The starting design was an antibody Fv modelled against a NusG domain II-containing protein from Neisseriales. Every structure, and every gain, loss or tie described here, was computed rather than measured.

Target sequence: MTLRWPRLLAGDWLLLSLLLLTCGASFHWLWWQQGNAGELILSADGKVVSRWPLRLDHRFELHGPLGITVVEVHAGRARIASDPSPRQYCVRQGWLSRAGETALCLPNRTAISIGGQDQDDTLAF

Starting design: VH: EVQLVESGGGLVQPGGSLRLSCAASGFTIRDNVIHWVRQAPGKGLEWVAYIYLEYDLTDYADSVKGRFTISADTSKNTAYLQMNSLRAEDTAVYYCARRDFKYGVNPGTMKDYWGQGTLVTVSS VL: DIQMTQSPSSLSASVGDRVTITCRASQDIYRILAWYQQKPGKAPKLLIYSASTLQSGVPSRFSGSGSGTDFTLTISSLQPEDFATYYCQQYIRAPYTFGQGTKVEIK

Computed backbone of the complex, before any changes:
Amino acid sequence: MTLRWPRLLAGDWLLLSLLLLTCGASFHWLWWQQGNAGELILSADGKVVSRWPLRLDHRFELHGPLGITVVEVHAGRARIASDPSPRQYCVRQGWLSRAGETALCLPNRTAISIGGQDQDDTLAF
Amino acid sequence: EVQLVESGGGLVQPGGSLRLSCAASGFTIRDNVIHWVRQAPGKGLEWVAYIYLEYDLTDYADSVKGRFTISADTSKNTAYLQMNSLRAEDTAVYYCARRDFKYGVNPGTMKDYWGQGTLVTVSS
Amino acid sequence: DIQMTQSPSSLSASVGDRVTITCRASQDIYRILAWYQQKPGKAPKLLIYSASTLQSGVPSRFSGSGSGTDFTLTISSLQPEDFATYYCQQYIRAPYTFGQGTKVEIK
């Protein structure tokens, strides 16, 4: 005689499915609440020197006291491709894509940040 | 007017020590990167070291790492290169230089300021 | 470390000739390359930065090109005052290495 599992009714499976779907939807919706990226903000010496739409691929050379910070924009993302800083912290951050993300190259005094669409995303340095 | 004046070069025996000075005028060394570049007689240019005092940052070429120390004195607006354990291959004219960038994006302006150099001869 | 290799080591040319000097980096340096001119007994003089941007006061007969690893300095019509040694330098990161130099001699 096998034990029946009365907890495995059609209603139980329906409830489990709804819970999983609600959790998945909530997780997906929370991901969407993160700000949409619209522009790249380039800074040197604590001042914004350029703004650029992330939809347009481009390469920038930011001038700083140690040399050139190379910034790449590709496929809606931006990164510090190269910086003369010895520790390479800003290079190691990789690609930035979401509003509020920032890469700061302190010895070279250069930075990029991701601004949201139609928002005032001025960086303070 | 931006000027860099090197001094302290001379004749020294192998294993000896010498301190070079780079006196700066027309700018403050705290806010600027000062480089040392050397040139052996009849040879090419070799970058030696830099100091960026504002961030307490120094770096050196592998050929001098551990033997040379770069420093600065803001009260005298002067950078120094302390050269220890000198070898014959360290014989060169030593230049100090400042590379001046206008902060900006593609293309900025860049100017180099070089001293006239000071000769260091390492010979028995 | 990034190695910079210049070619040729020396050349002889007549006034009016087109002179080409090449510089190769061992790694991608994008466009972060400078060209220097040095006359005997003098400090180096910056000619070109960012691979192709002329320094102010530099005659327009000088030009630079290239990106990545391969770079070229061109003097379109050599003048007597262009007798000098030319160096490339990468400045993407320390150590800021120079090429070994190209001596240009006028016949």

H: and L: mark the binder's heavy and light chains, and target residues have no prefix. Numbering runs sequentially along each chain, not by an antibody scheme.

CDR-H3 lay along the target strand from Phe60 to Gly64, making backbone hydrogen bonds with Glu61 and His63. H:Val33, H:Tyr50 and H:Tyr52 gathered around the loop at Pro65 and Leu66, while CDR-H2 also reached Pro86, Pro107 and Arg109. The light chain covered Arg59, Ile68, Val70 and Ser82. This design served as the first lead.

## Mutant 1: L:Y30D

L:Tyr30, in CDR-L1, packed against Arg59 and Val70. Against the current lead, L:Y30D tied on predicted affinity. The aspartate formed a salt bridge with Arg59 and still touched Val70, and L:Ser50 gained a hydrogen bond to Glu61. However, L:Arg31 now sat near Arg59, and repulsion between them may have offset these gains.

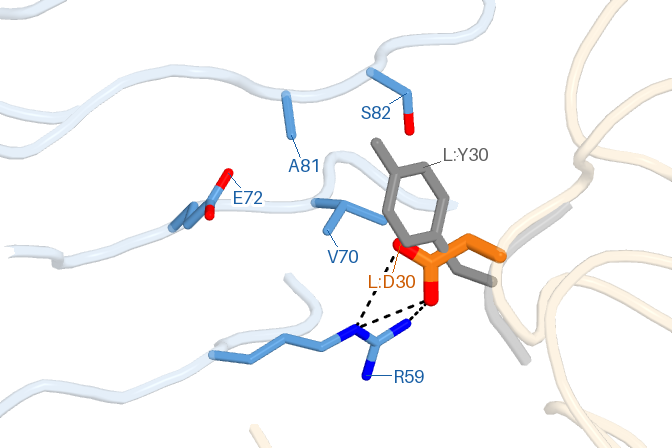
L:Y30D near Arg59, Val70 and Ser82, with the old side chain gray, the new one orange and target residues blue. These views use one predicted model apiece and draw its polar contacts as dashes; a bond that most other predictions lack is treated as absent in the text.

## Mutant 2: L:I92L

L:Ile92, in CDR-L3, rested on Ser82. The computed binding call for L:I92L was no change. Leucine made the same contact, suggesting that this spot was indifferent to where the side chain branched.

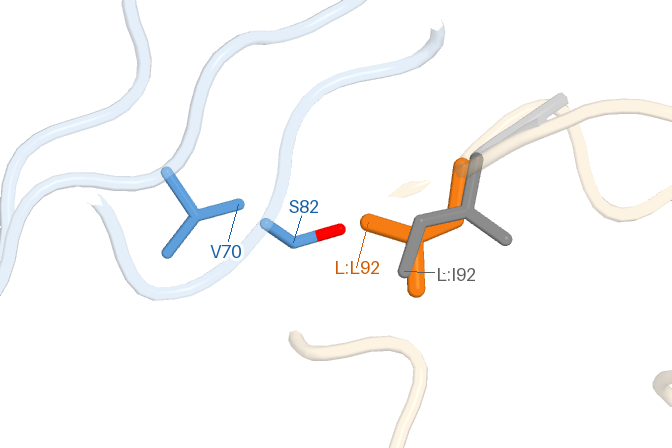
L:I92L beside Val70 and Ser82.

## Mutant 3: H:N106P

H:Asn106, in CDR-H3, packed on Phe60 and Glu61 and hydrogen-bonded to the Glu61 backbone. H:N106P produced equivalent predicted binding. Proline, which has no backbone NH to donate, made no stable contact, and the bond between H:Gly104 and His63 also disappeared. The contacts do not explain why this cost so little.

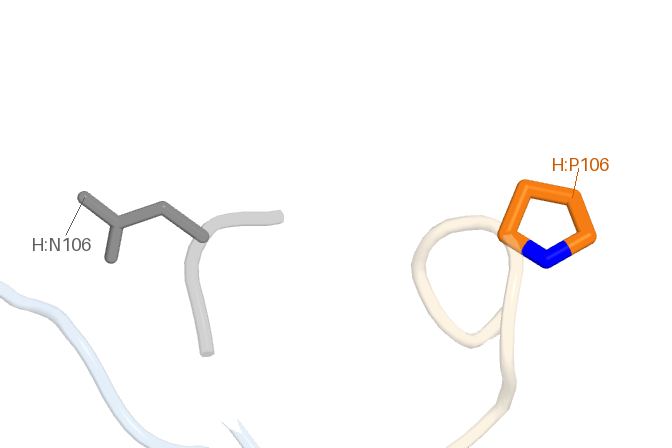
H:N106P, with the old binder laid onto the new pose.

## Mutant 4: H:L57G/N106R

H:Leu57, in CDR-H2, touched Pro86, while H:Asn106 lay against Phe60 and Glu61. When H:L57G/N106R was introduced, predicted binding declined sharply, and the complex could not be modelled with confidence. Glycine may have removed useful packing, or arginine may have fitted poorly near Arg59, but the effects could not be separated.

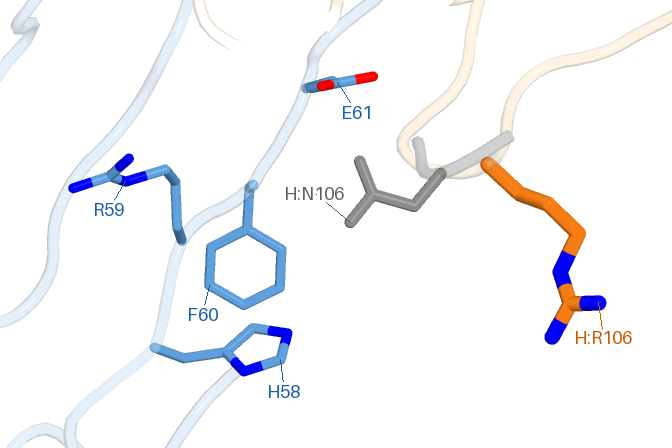
The H:N106R substitution beside His58, Arg59, Phe60 and Glu61.

## Mutant 5: H:V105I/L:R31Y

H:Val105, in CDR-H3, packed on Phe60 and Leu62, and L:Arg31, in CDR-L1, formed a salt bridge with Glu61. Applied to the current lead, the pair was binding-neutral in the prediction. Isoleucine additionally reached Val49 and Ser50, while tyrosine packed on Arg59 and Glu61. H:Pro107 met His63, and H:Asn106 lost a hydrogen bond to Glu61. Extra packing may have balanced the lost polar interactions.

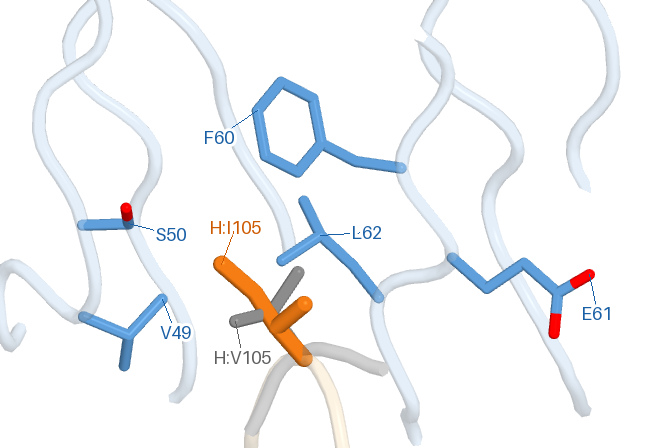
The H:V105I substitution among Val49, Ser50, Phe60, Glu61 and Leu62.

## Mutant 6: H:Y103E

H:Tyr103, in CDR-H3, touched Ala44, Asp45, Gly64, Pro65 and Arg109. H:Y103E won on predicted affinity and became the current lead. Glutamate packed on Val49, H:Phe101 gained Leu66, and the H:Lys102 backbone bonded to His63, although some CDR-H1 and CDR-H2 packing was lost. Removing the ring may have let CDR-H3 settle differently, and nearby Lys47 offered a complementary charge.

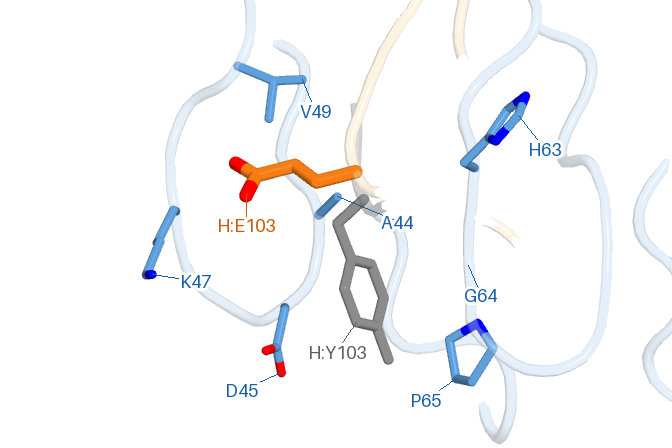
H:Y103E near Ala44, Asp45, Lys47, Val49 and Pro65.

## Mutant 7: H:Y52R/T109I

In the new lead, H:Tyr52 of CDR-H2 packed on Pro65 and Pro107 and hydrogen-bonded to Arg109, while the backbone of H:Thr109, in CDR-H3, bonded to His63. The computed call for H:Y52R/T109I was a large loss, with no reliable placement of the binder. Arginine plausibly suited neither the prolines nor the positive Arg109, though isoleucine could also have disturbed CDR-H3.

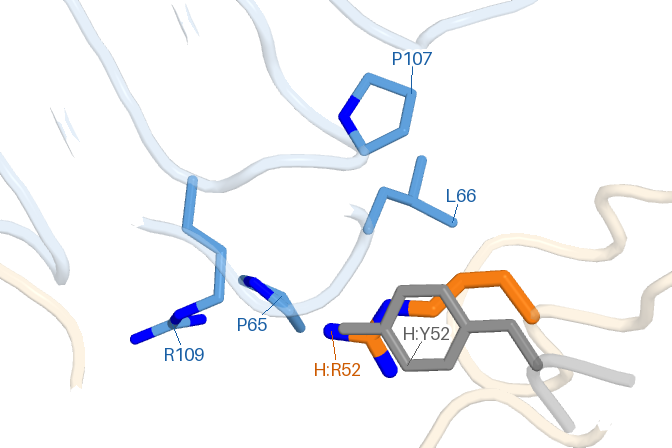
The H:Y52R substitution beside Pro65, Leu66, Pro107 and Arg109.

## Mutant 8: H:P107Y

H:Pro107, in CDR-H3, had no persistent target contact. H:P107Y produced looser predicted binding. Tyrosine found no partner either, H:Asn106 lost its hold on Arg59 and Phe60, and H:Glu103 came near the like-charged Asp45. Proline's rigid ring had probably helped position its neighbours.

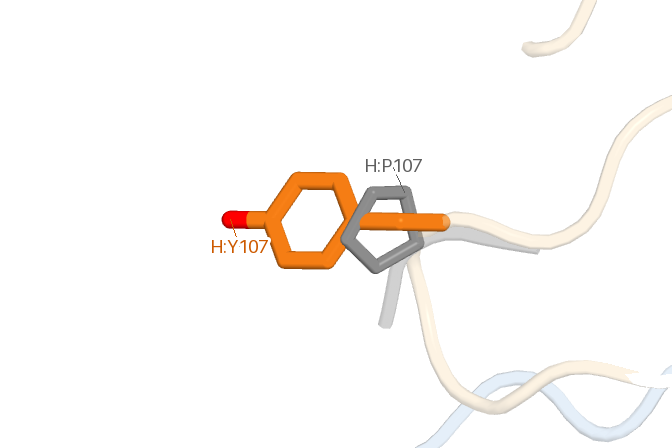
The site of H:P107Y, with no target residue close enough to draw.

## Mutant 9: H:Y52D

This mutant changed only H:Tyr52, the ring against Pro65, Pro107 and Arg109. With H:Y52D, predicted binding declined steeply, and no trustworthy pose emerged. Aspartate might in principle have paired with Arg109, but it offered little surface to the prolines. Charges of both signs had now fared badly here, arginine as part of a pair, suggesting that the ring's packing mattered.

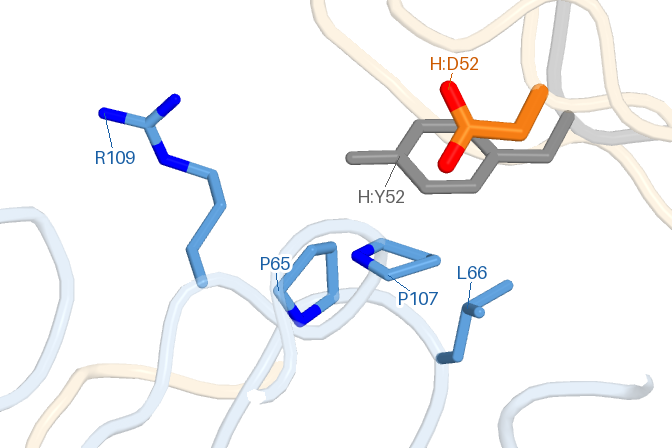
H:Y52D beside Pro65, Leu66, Pro107 and Arg109.

## Mutant 10: H:N106D

H:Asn106 now hydrogen-bonded to His58 and the backbones of Arg59 and Glu61, and packed on Phe60. H:N106D was computed to be binding-neutral. The similarly shaped aspartate kept all but the Arg59 bond. Together with the proline result, this suggested that asparagine's particular bonds were dispensable.

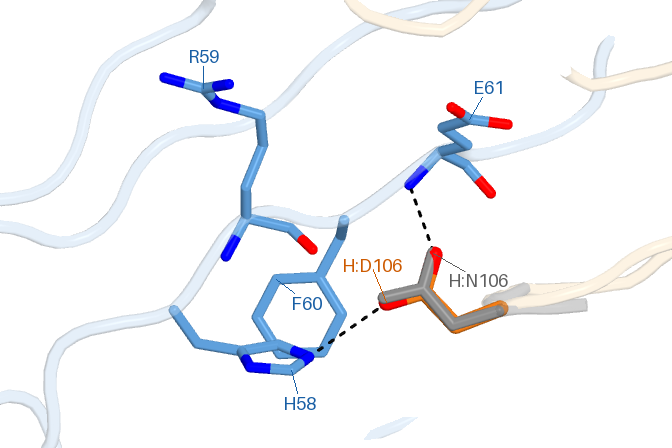
H:N106D beside His58, Arg59, Phe60 and Glu61.

## Mutant 11: H:G104V

H:Gly104, in CDR-H3, paired backbone to backbone with His63. Against the current lead, H:G104V lost on predicted affinity. Valine touched Ala44, but that backbone bond was gone, as were the contacts of H:Lys102 with His63, H:Val105 with Phe60 and H:Phe101 with Leu66. Some new packing around Gly64 to Leu66 appeared. The branched side chain probably forced the loop out of a shape that glycine allowed.

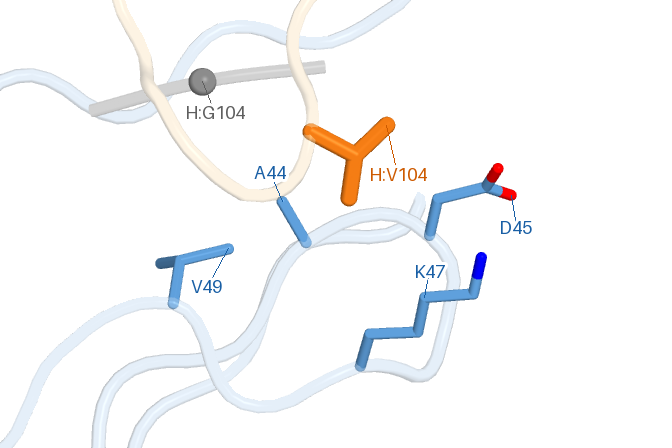
H:G104V near Ala44, Asp45, Lys47 and Val49, with the old binder laid onto the new pose.

## Mutant 12: L:R31I

In this lead, L:Arg31 only grazed Glu61. The computed call for L:R31I was a large loss, and the binder's position became uncertain. So slight a contact does not explain the result. Charge alone is also a doubtful explanation, since uncharged tyrosine had been tolerated here, albeit alongside another substitution in an earlier lead.

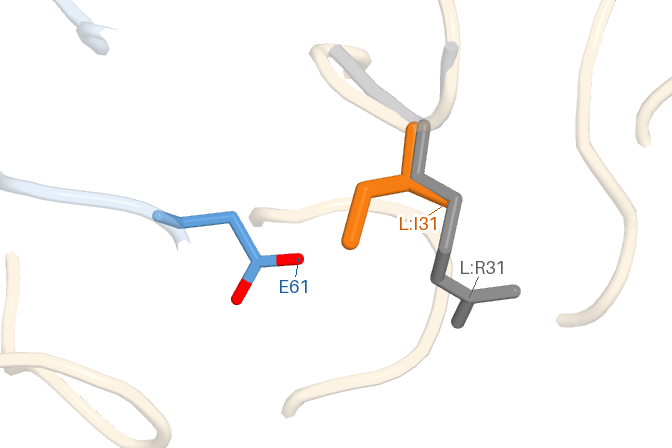
L:R31I beside Glu61.

## Mutant 13: H:Y52F/L57I

H:Tyr52 lay on Pro65 and Pro107 and bonded to Arg109, while H:Leu57 touched Pro86. H:Y52F/L57I produced tighter predicted binding and became the current lead. Phenylalanine kept both prolines and added Leu66, isoleucine reached Pro107 as well as Pro86, and H:Glu54 formed a salt bridge with Arg109. The pair seemed to cover the nonpolar patch more fully while leaving Arg109 to a charged partner, though neither substitution could be credited alone.

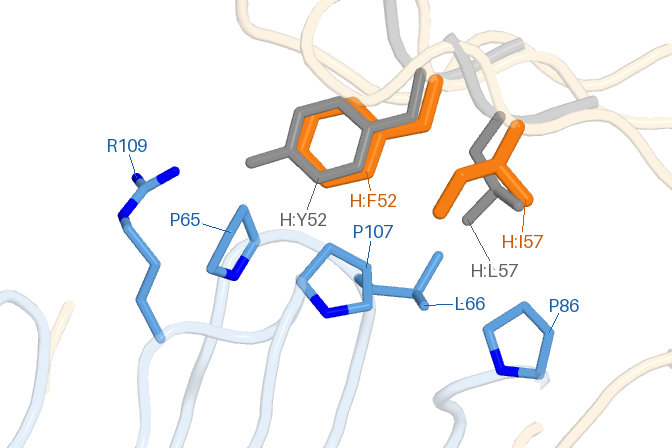
H:Y52F/L57I among Pro65, Leu66, Pro86, Pro107 and Arg109.

## Mutant 14: H:V105I

H:Val105 still packed on Phe60 and Leu62. When H:V105I was introduced by itself, predicted binding improved, and this mutant became the current lead. Isoleucine kept the same partners, although a salt bridge between L:Arg31 and Glu61 was lost. Its extra carbon may have filled the hydrophobic site better. The earlier tie involving this substitution could have reflected either the accompanying L:R31Y or the different background.

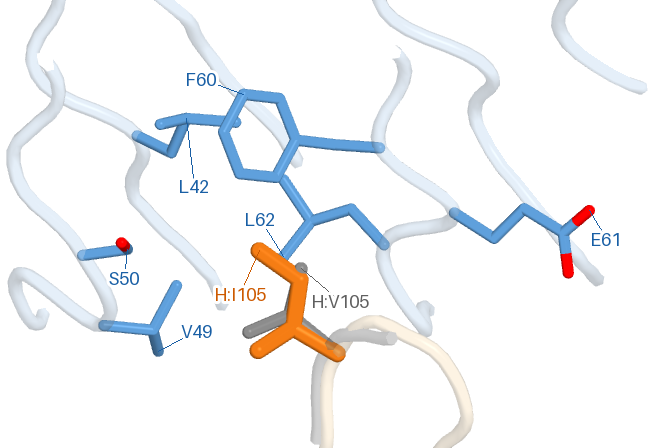
H:V105I among Leu42, Val49, Phe60 and Leu62.

## Mutant 15: H:F101S/M110Y

In CDR-H3, H:Phe101 packed on His63, Leu66, Gly67 and Ile68, while H:Met110 just brushed His63. H:F101S/M110Y strongly disfavored binding in the prediction. Serine hydrogen-bonded to His63 but lacked the ring's packing, and tyrosine made no lasting contact. H:Lys102 lost its bond to His63, while H:Glu103 and H:Asn106 picked up Asp45 and Glu61, respectively. Losing the ring was a plausible cause, but it was never tested alone.

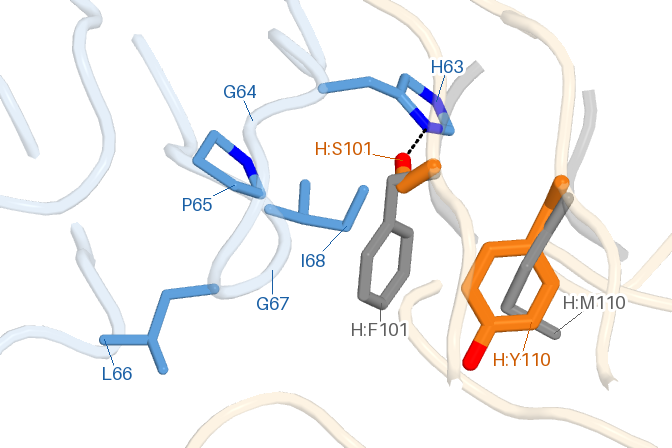
H:F101S/M110Y near His63, Leu66, Gly67 and Ile68.

## Mutant 16: H:V33I

H:Val33, in CDR-H1, packed on Leu66. Against the current lead, H:V33I lost heavily on predicted affinity and gave no dependable pose. Leu66 was already surrounded by aromatic side chains, so there may have been no room for even one more carbon.

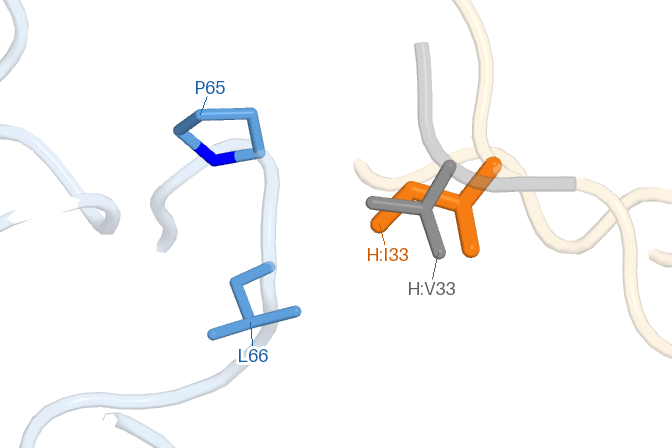
H:V33I beside Pro65 and Leu66.

## The final design

The best design overall was mutant 14, carrying H:Y52F/L57I/Y103E/V105I with the light chain unchanged. Its predicted binding was far better than the start's, and its interface was modelled with moderate confidence. In that model, H:Glu103 formed a salt bridge with Lys47.

Final design: VH: EVQLVESGGGLVQPGGSLRLSCAASGFTIRDNVIHWVRQAPGKGLEWVAYIFLEYDITDYADSVKGRFTISADTSKNTAYLQMNSLRAEDTAVYYCARRDFKEGINPGTMKDYWGQGTLVTVSS VL: DIQMTQSPSSLSASVGDRVTITCRASQDIYRILAWYQQKPGKAPKLLIYSASTLQSGVPSRFSGSGSGTDFTLTISSLQPEDFATYYCQQYIRAPYTFGQGTKVEIK

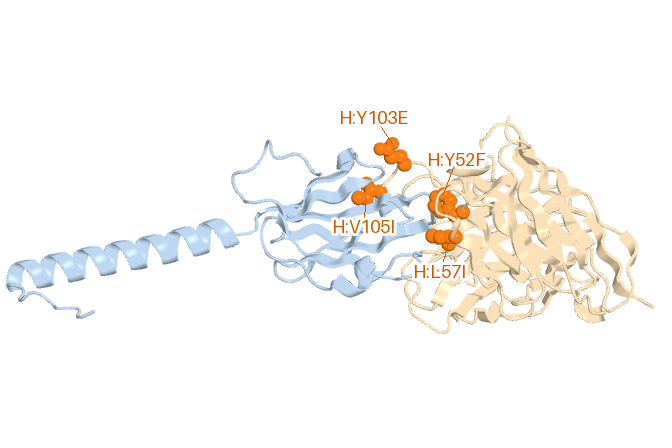
The whole final complex, with the target pale blue, the binder pale orange and side chains that differ from the start as orange spheres.

The predictions favored close nonpolar packing around the target's Pro65, Leu66, Ile68, Pro86 and Pro107. That meant aromatic rings at H:52 and probably H:101, a small valine at H:33, and a branched aliphatic residue at H:57. Along the strand from Phe60 to His63, they favored glycine at H:104 for backbone pairing, isoleucine at H:105 against Phe60 and Leu62, and proline at H:107, apparently to shape the loop. Acidic side chains at H:103 and H:54 complemented Lys47 and Arg109.

L:30, L:92 and H:106 accepted the single substitutions tried without predicted benefit. The models argued against charge at H:52, extra bulk at H:33 or H:104, tyrosine at H:107 and isoleucine at L:31. They also disfavored the pairs that stripped the large side chain from H:57 or H:101, although the partner substitutions may have contributed.